The target was a TIGR03757 family integrating conjugative element protein from Halieaceae.

Target sequence: MRSVLHRLFLLLYIAPAHGFEVTVFTAEDLPPLRGLEHATAVYTLGDTRMPLARLTFANPGDTEQAKREALDRLSSPTGRAVLAAVRDKATAAAMAQLLQIERLPAVLVSPGYVVYGIYDVAEALRKVEAYRATR

Starting minibinder sequence: MRLSVDGVAEYIRRRSRRPLGVRPATARQRRAIRERRAELRRIRRENLELDLSKRYGPGITRIMVSLILGE

Every structure and every effect on binding here was a computational prediction, not a measurement.

## Variant 1: M64->R

M64->R appeared severely detrimental to predicted binding, so the starting design remained the baseline, the best design so far. In the binder's third helix, methionine had rested against target F57 and L74. With arginine, the binder could not be placed reliably, probably because this hydrophobic patch offered nothing to compensate a charge.

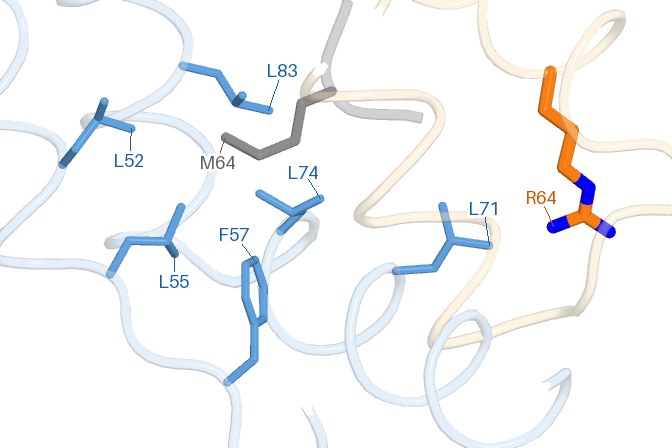
M64->R laid onto the earlier pose, with the old side chain gray, the new one orange, and target residues including F57 and L74 blue. Dashes in these pictures mark polar contacts in a single prediction; the discussion ignores those that don't recur across predictions.

## Variant 2: R13->Q

For R13->Q, the computed verdict was neutral, and the baseline stood. In the first helix, arginine had touched target A27 and L104 and formed a salt bridge with D29. Glutamine kept only the A27 contact, suggesting that the charge pair was dispensable.

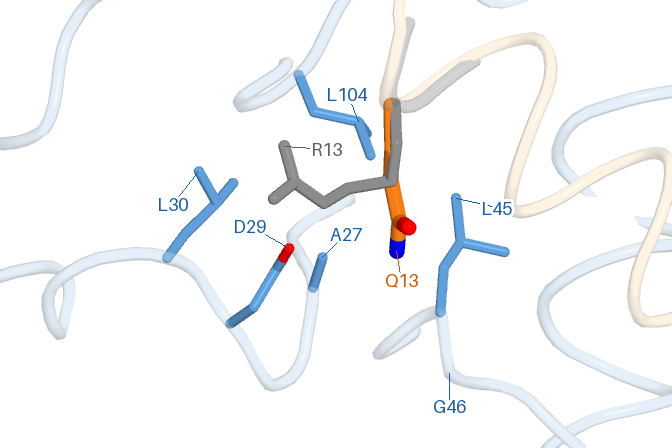
R13->Q near target A27, D29 and L104.

## Variant 3: S16->W

The S16->W variant was predicted to be neither stronger nor weaker than the baseline and was set aside. This loop serine had contacted target R103 and L104, hydrogen bonding to the latter's backbone. Tryptophan merely grazed R103, so the serine's contacts apparently mattered little.

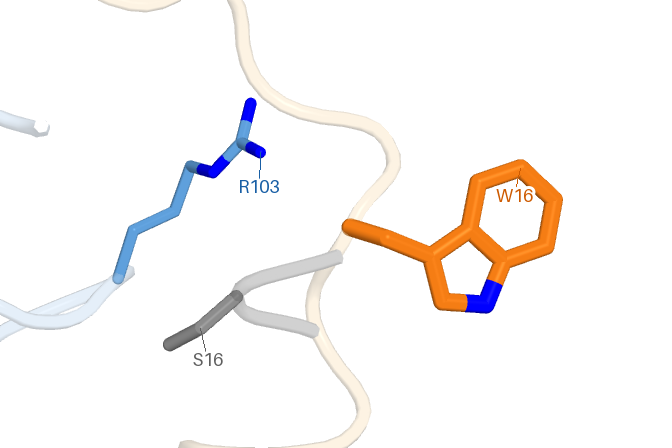
S16->W beside target R103, with the old binder laid onto the new pose.

## Variant 4: R23->K

The modelled effect of R23->K was neutral, so arginine stayed. In the binder's strand, both residues lay against target Y116 and made a backbone hydrogen bond with V114. Lysine added a salt bridge to target E102, perhaps worth little because charges give up favorable interactions with water when they pair.

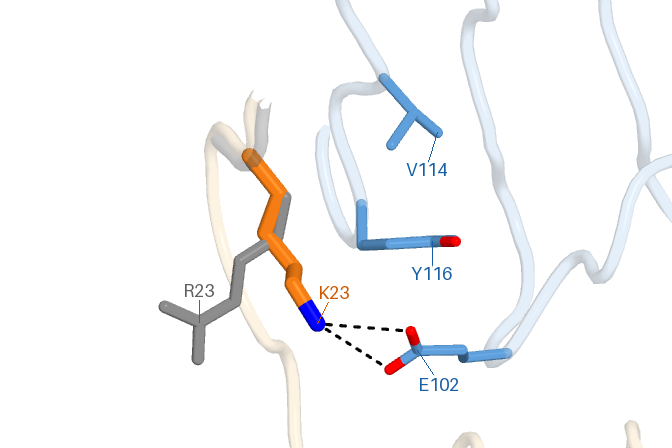
R23->K with target E102, V114 and Y116.

## Variant 5: S16->Y

Following S16->Y, the binder was expected to bind about as tightly as the baseline, which was retained. Tyrosine still touched target L104 but lost the hydrogen bond and the R103 contact. As with tryptophan, the loop seemed to accommodate a large ring without profiting from it.

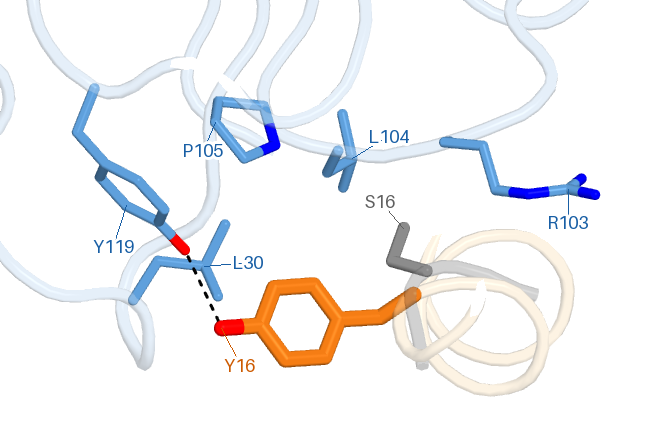
S16->Y among target residues including R103 and L104.

## Variant 6: I68->E

The binder bearing I68->E fell far below the baseline in the predictions and was dropped. Near the end of the third helix, isoleucine had nestled against target L83, V86 and R87. Glutamate found no stable partner, the pose shifted, and binder E39 and L40 lost contacts with target A94, M95 and L98. Despite the target's nearby arginine, this site seemed to need a nonpolar side chain.

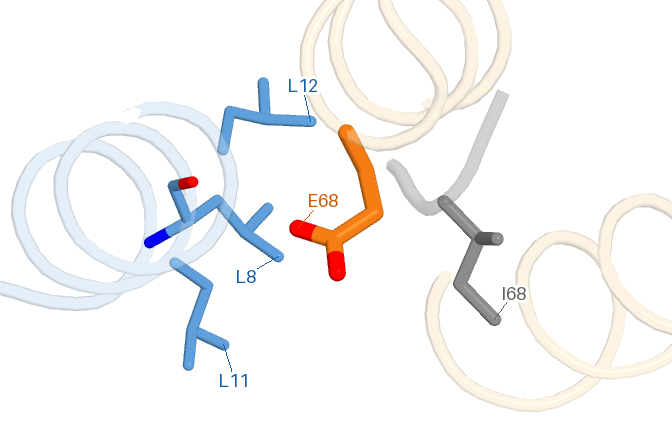
I68->E with target L8, L11 and L12, the old binder laid onto the new pose.

## Variant 7: R36->N

R36->N appeared beneficial to predicted binding and entered the baseline. In the second helix, arginine had formed a salt bridge with target E21 and touched M95 and L98. Asparagine kept only L98, while binder I33 lost contact with target S110. These losses did not explain the gain, though a shorter side chain may have cost less to hold in place.

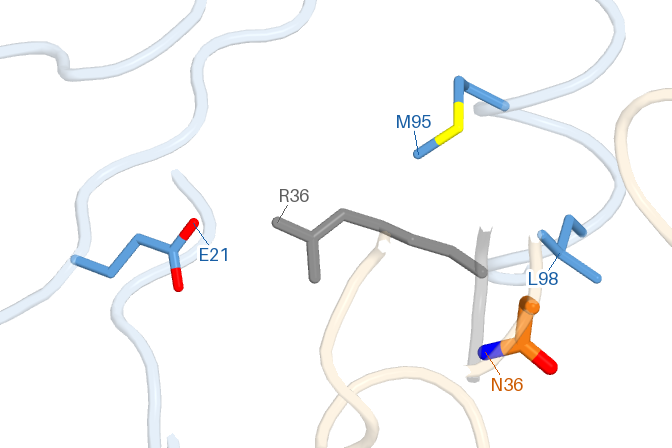
R36->N beside target E21, M95 and L98.

## Variant 8: R44->H

The computed verdict on R44->H was a gain, and it joined N36 in the baseline. Histidine preserved this second-helix position's packing against target A90, T91 and A94 but gave up the hydrogen bond to T91. Elsewhere, binder I43 reached target Q97, and binder Y56 and M64 engaged target L55. The compact, mostly uncharged ring may have let the helices settle more snugly.

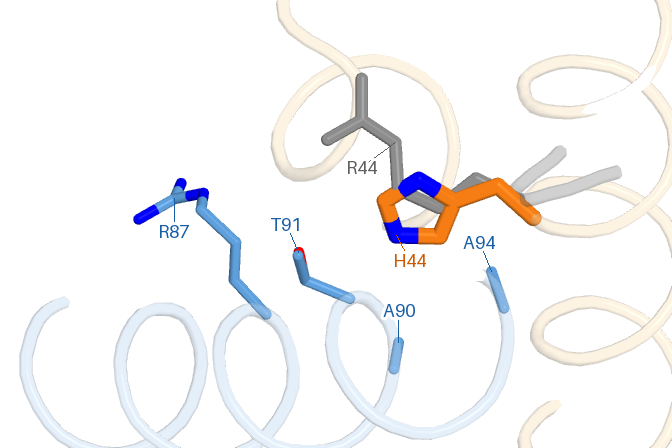
R44->H with target R87, A90, T91 and A94.

## Variant 9: A9->L

Built from that baseline, the A9->L variant was the stronger predicted binder, so L9 was carried forward too. In the first helix, alanine had scarcely reached target L45 and G46, whereas leucine packed against both, plausibly filling spare space. Other contacts also moved: binder Q29 gained a hydrogen bond to target Y116, for example, while binder R13 lost its packing.

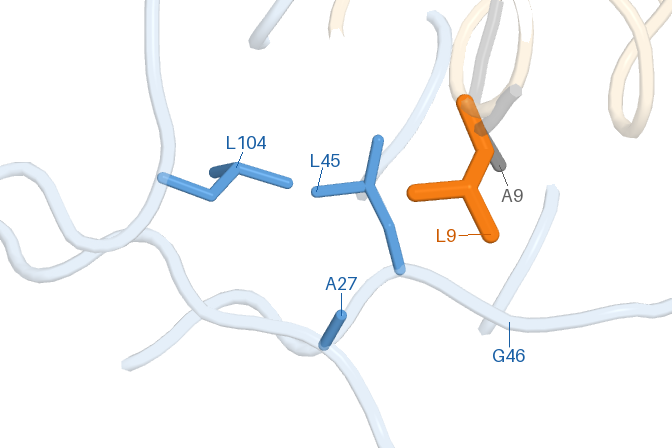
A9->L near target A27, L45, G46 and L104.

## Variant 10: E10->S

Judged against the new baseline, the predicted effect of E10->S was neutral, and glutamate stayed. It had linked the first helix to target R49 through a salt bridge, while serine made no lasting contact. Binder D6 also paired with that arginine, which may have made the link redundant.

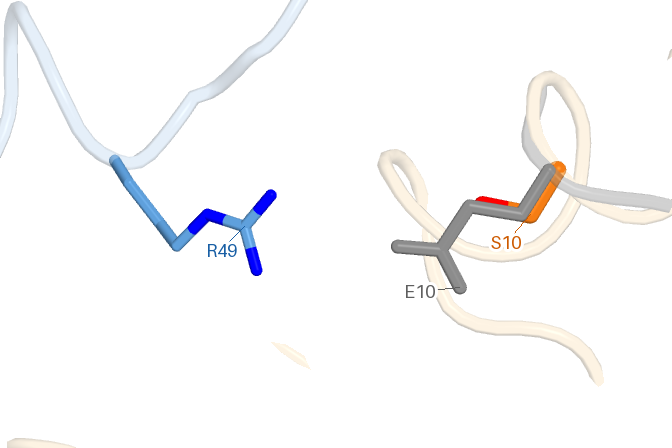
E10->S beside target R49.

## Variant 11: R13->K

After R13->K, expected affinity was about the same, and the substitution was not kept. In this baseline, arginine's only contact was its salt bridge to target D29, which lysine reproduced. Together with the glutamine variant, this suggested a tolerant position.

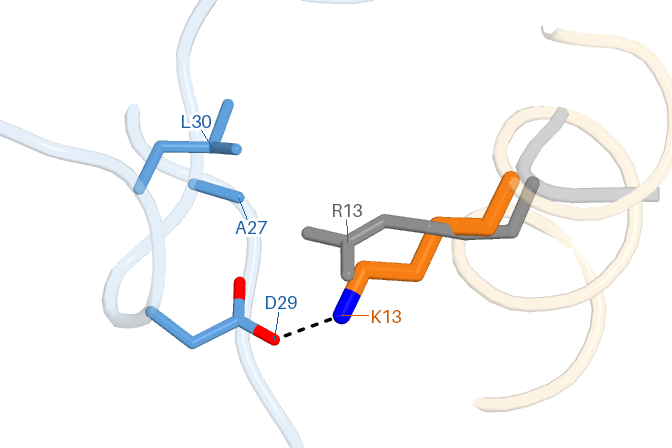
R13->K with target A27, D29 and L30.

## Variant 12: I63->F

The binder bearing I63->F performed like the baseline in the predictions, so isoleucine remained. It had packed from the third helix against target K67 and L71, while phenylalanine met L71 and L74. One hydrophobic fit seemed to have been traded for an equivalent one.

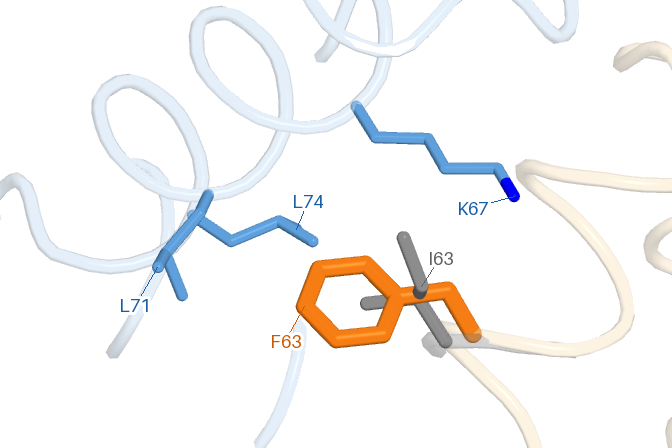
I63->F against target K67, L71 and L74.

## Variant 13: D6->S

D6->S appeared inconsequential for predicted binding and was left out. Serine preserved this first-helix position's hydrogen bonds to target T48 and its contact with D47. Removing the charge ended both an attraction to target R49 and a likely repulsion from D47, effects that may have cancelled.

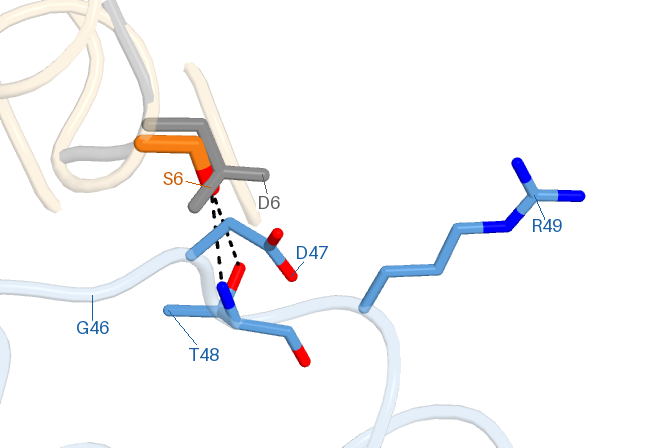
D6->S near target D47, T48 and R49.

## Variant 14: P58->R

P58->R drew a neutral computed verdict, leaving the baseline unchanged. At the start of the third helix, proline had leaned on target D62. Arginine only brushed that residue and formed no salt bridge, a reminder that neighboring opposite charges need not pair.

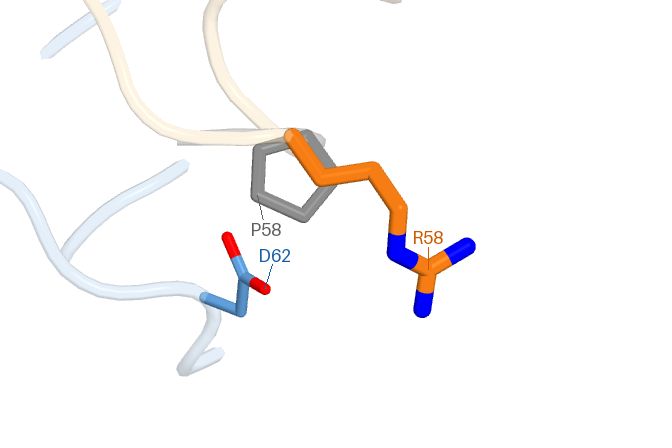
P58->R beside target D62.

## Variant 15: G57->N

The G57->N variant was modelled as neither stronger nor weaker, and glycine was retained. From the loop before the third helix, glycine had made only glancing contact with target D62. Asparagine hydrogen bonded to the backbone of target P60 and G61, but binder P58 and G59 let go of target D62, possibly offsetting the new bonds.

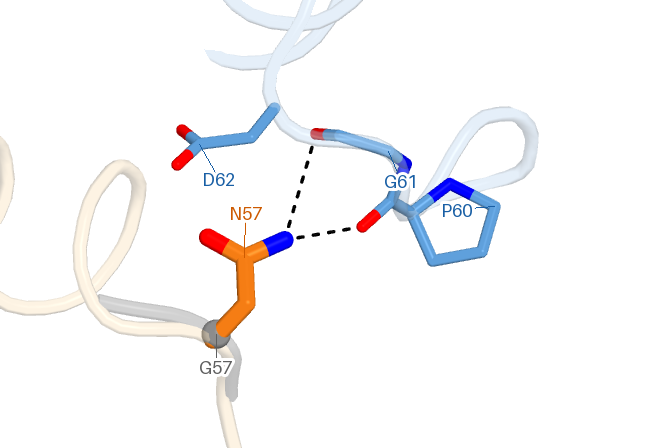
G57->N with target P60, G61 and D62.

## Variant 16: D6->N

The computed effect of D6->N was neutral, so aspartate stayed. Like serine, asparagine lost the salt bridge to target R49 and removed the like charge beside D47 while keeping the hydrogen bonds to T48. Those bonds, common to every residue tried here, may have mattered more than charge.

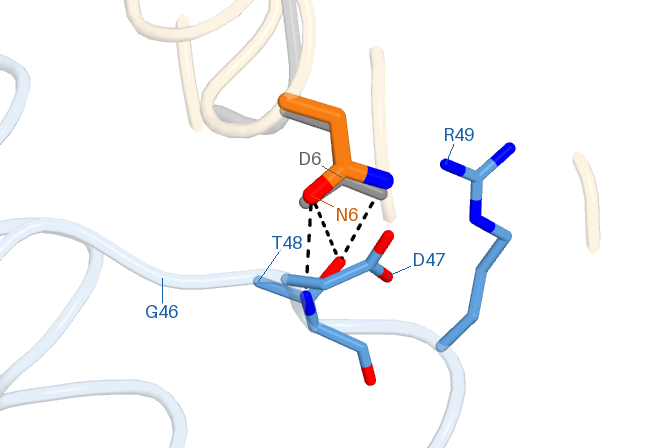
D6->N alongside target D47, T48 and R49.

## Variant 17: L20->F

Following L20->F, the binder was expected to hold the target about as tightly as before, and leucine was kept. From the loop preceding the strand, it had touched target R103, Y116 and G117. Phenylalanine lost Y116 and gained no new partner, so the extra bulk seemed to offer nothing.

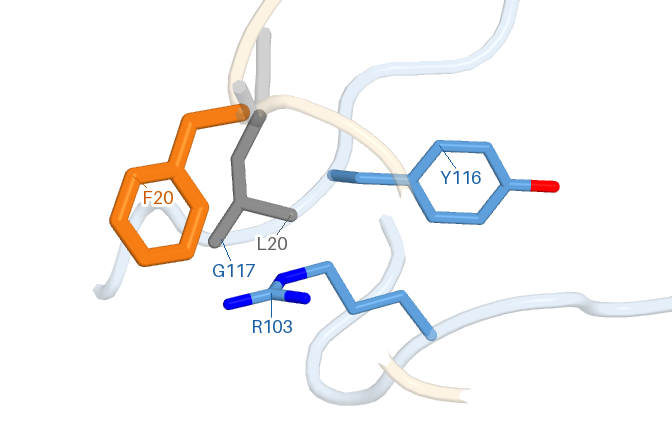
L20->F with target R103, Y116 and G117.

## The resulting design

The best design combined R36->N, R44->H and A9->L. Its predicted binding was far better than that of the starting design, and its interface was modelled with confidence.

Final sequence: MRLSVDGVLEYIRRRSRRPLGVRPATARQRRAIRENRAELRRIHRENLELDLSKRYGPGITRIMVSLILGE

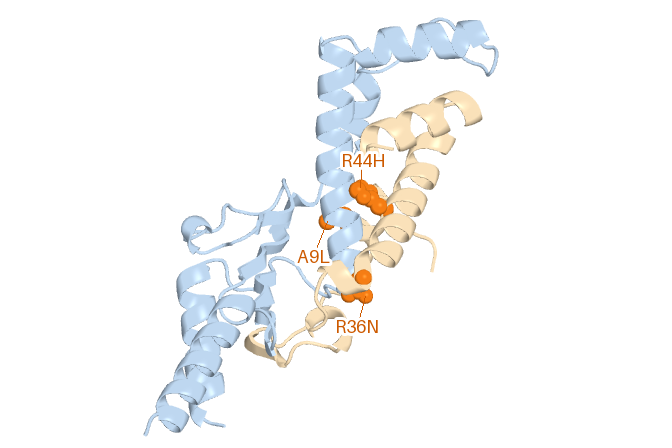
The final complex, with the target pale blue, the binder pale orange, and the substituted side chains L9, N36 and H44 as orange spheres.

## What the predictions favored

The clearest preference was for hydrophobic side chains on the binder's third helix, with M64 against target F57 and L74, and I68 against target L83 and V86. In the first helix, leucine was favored over alanine at position 9, facing target L45 and G46. In the second, the smaller N36 and H44 were favored over arginines along the target helix bearing A90 to L98.

The modelled interface also included packing by binder V5, V8, I12, L40, I43, I60 and L67, none of which was varied, and backbone pairing of binder G21, R23 and A25 with the target's strand. Binder position 6 accepted each small polar side chain tried, all of which hydrogen bonded to target T48.

Adding or removing a salt bridge was a poor guide to the outcome, and aromatic rings at binder positions 16, 20 and 63 brought no advantage. Above all, the predictions favored close nonpolar packing and avoiding charge at binder positions 64 and 68.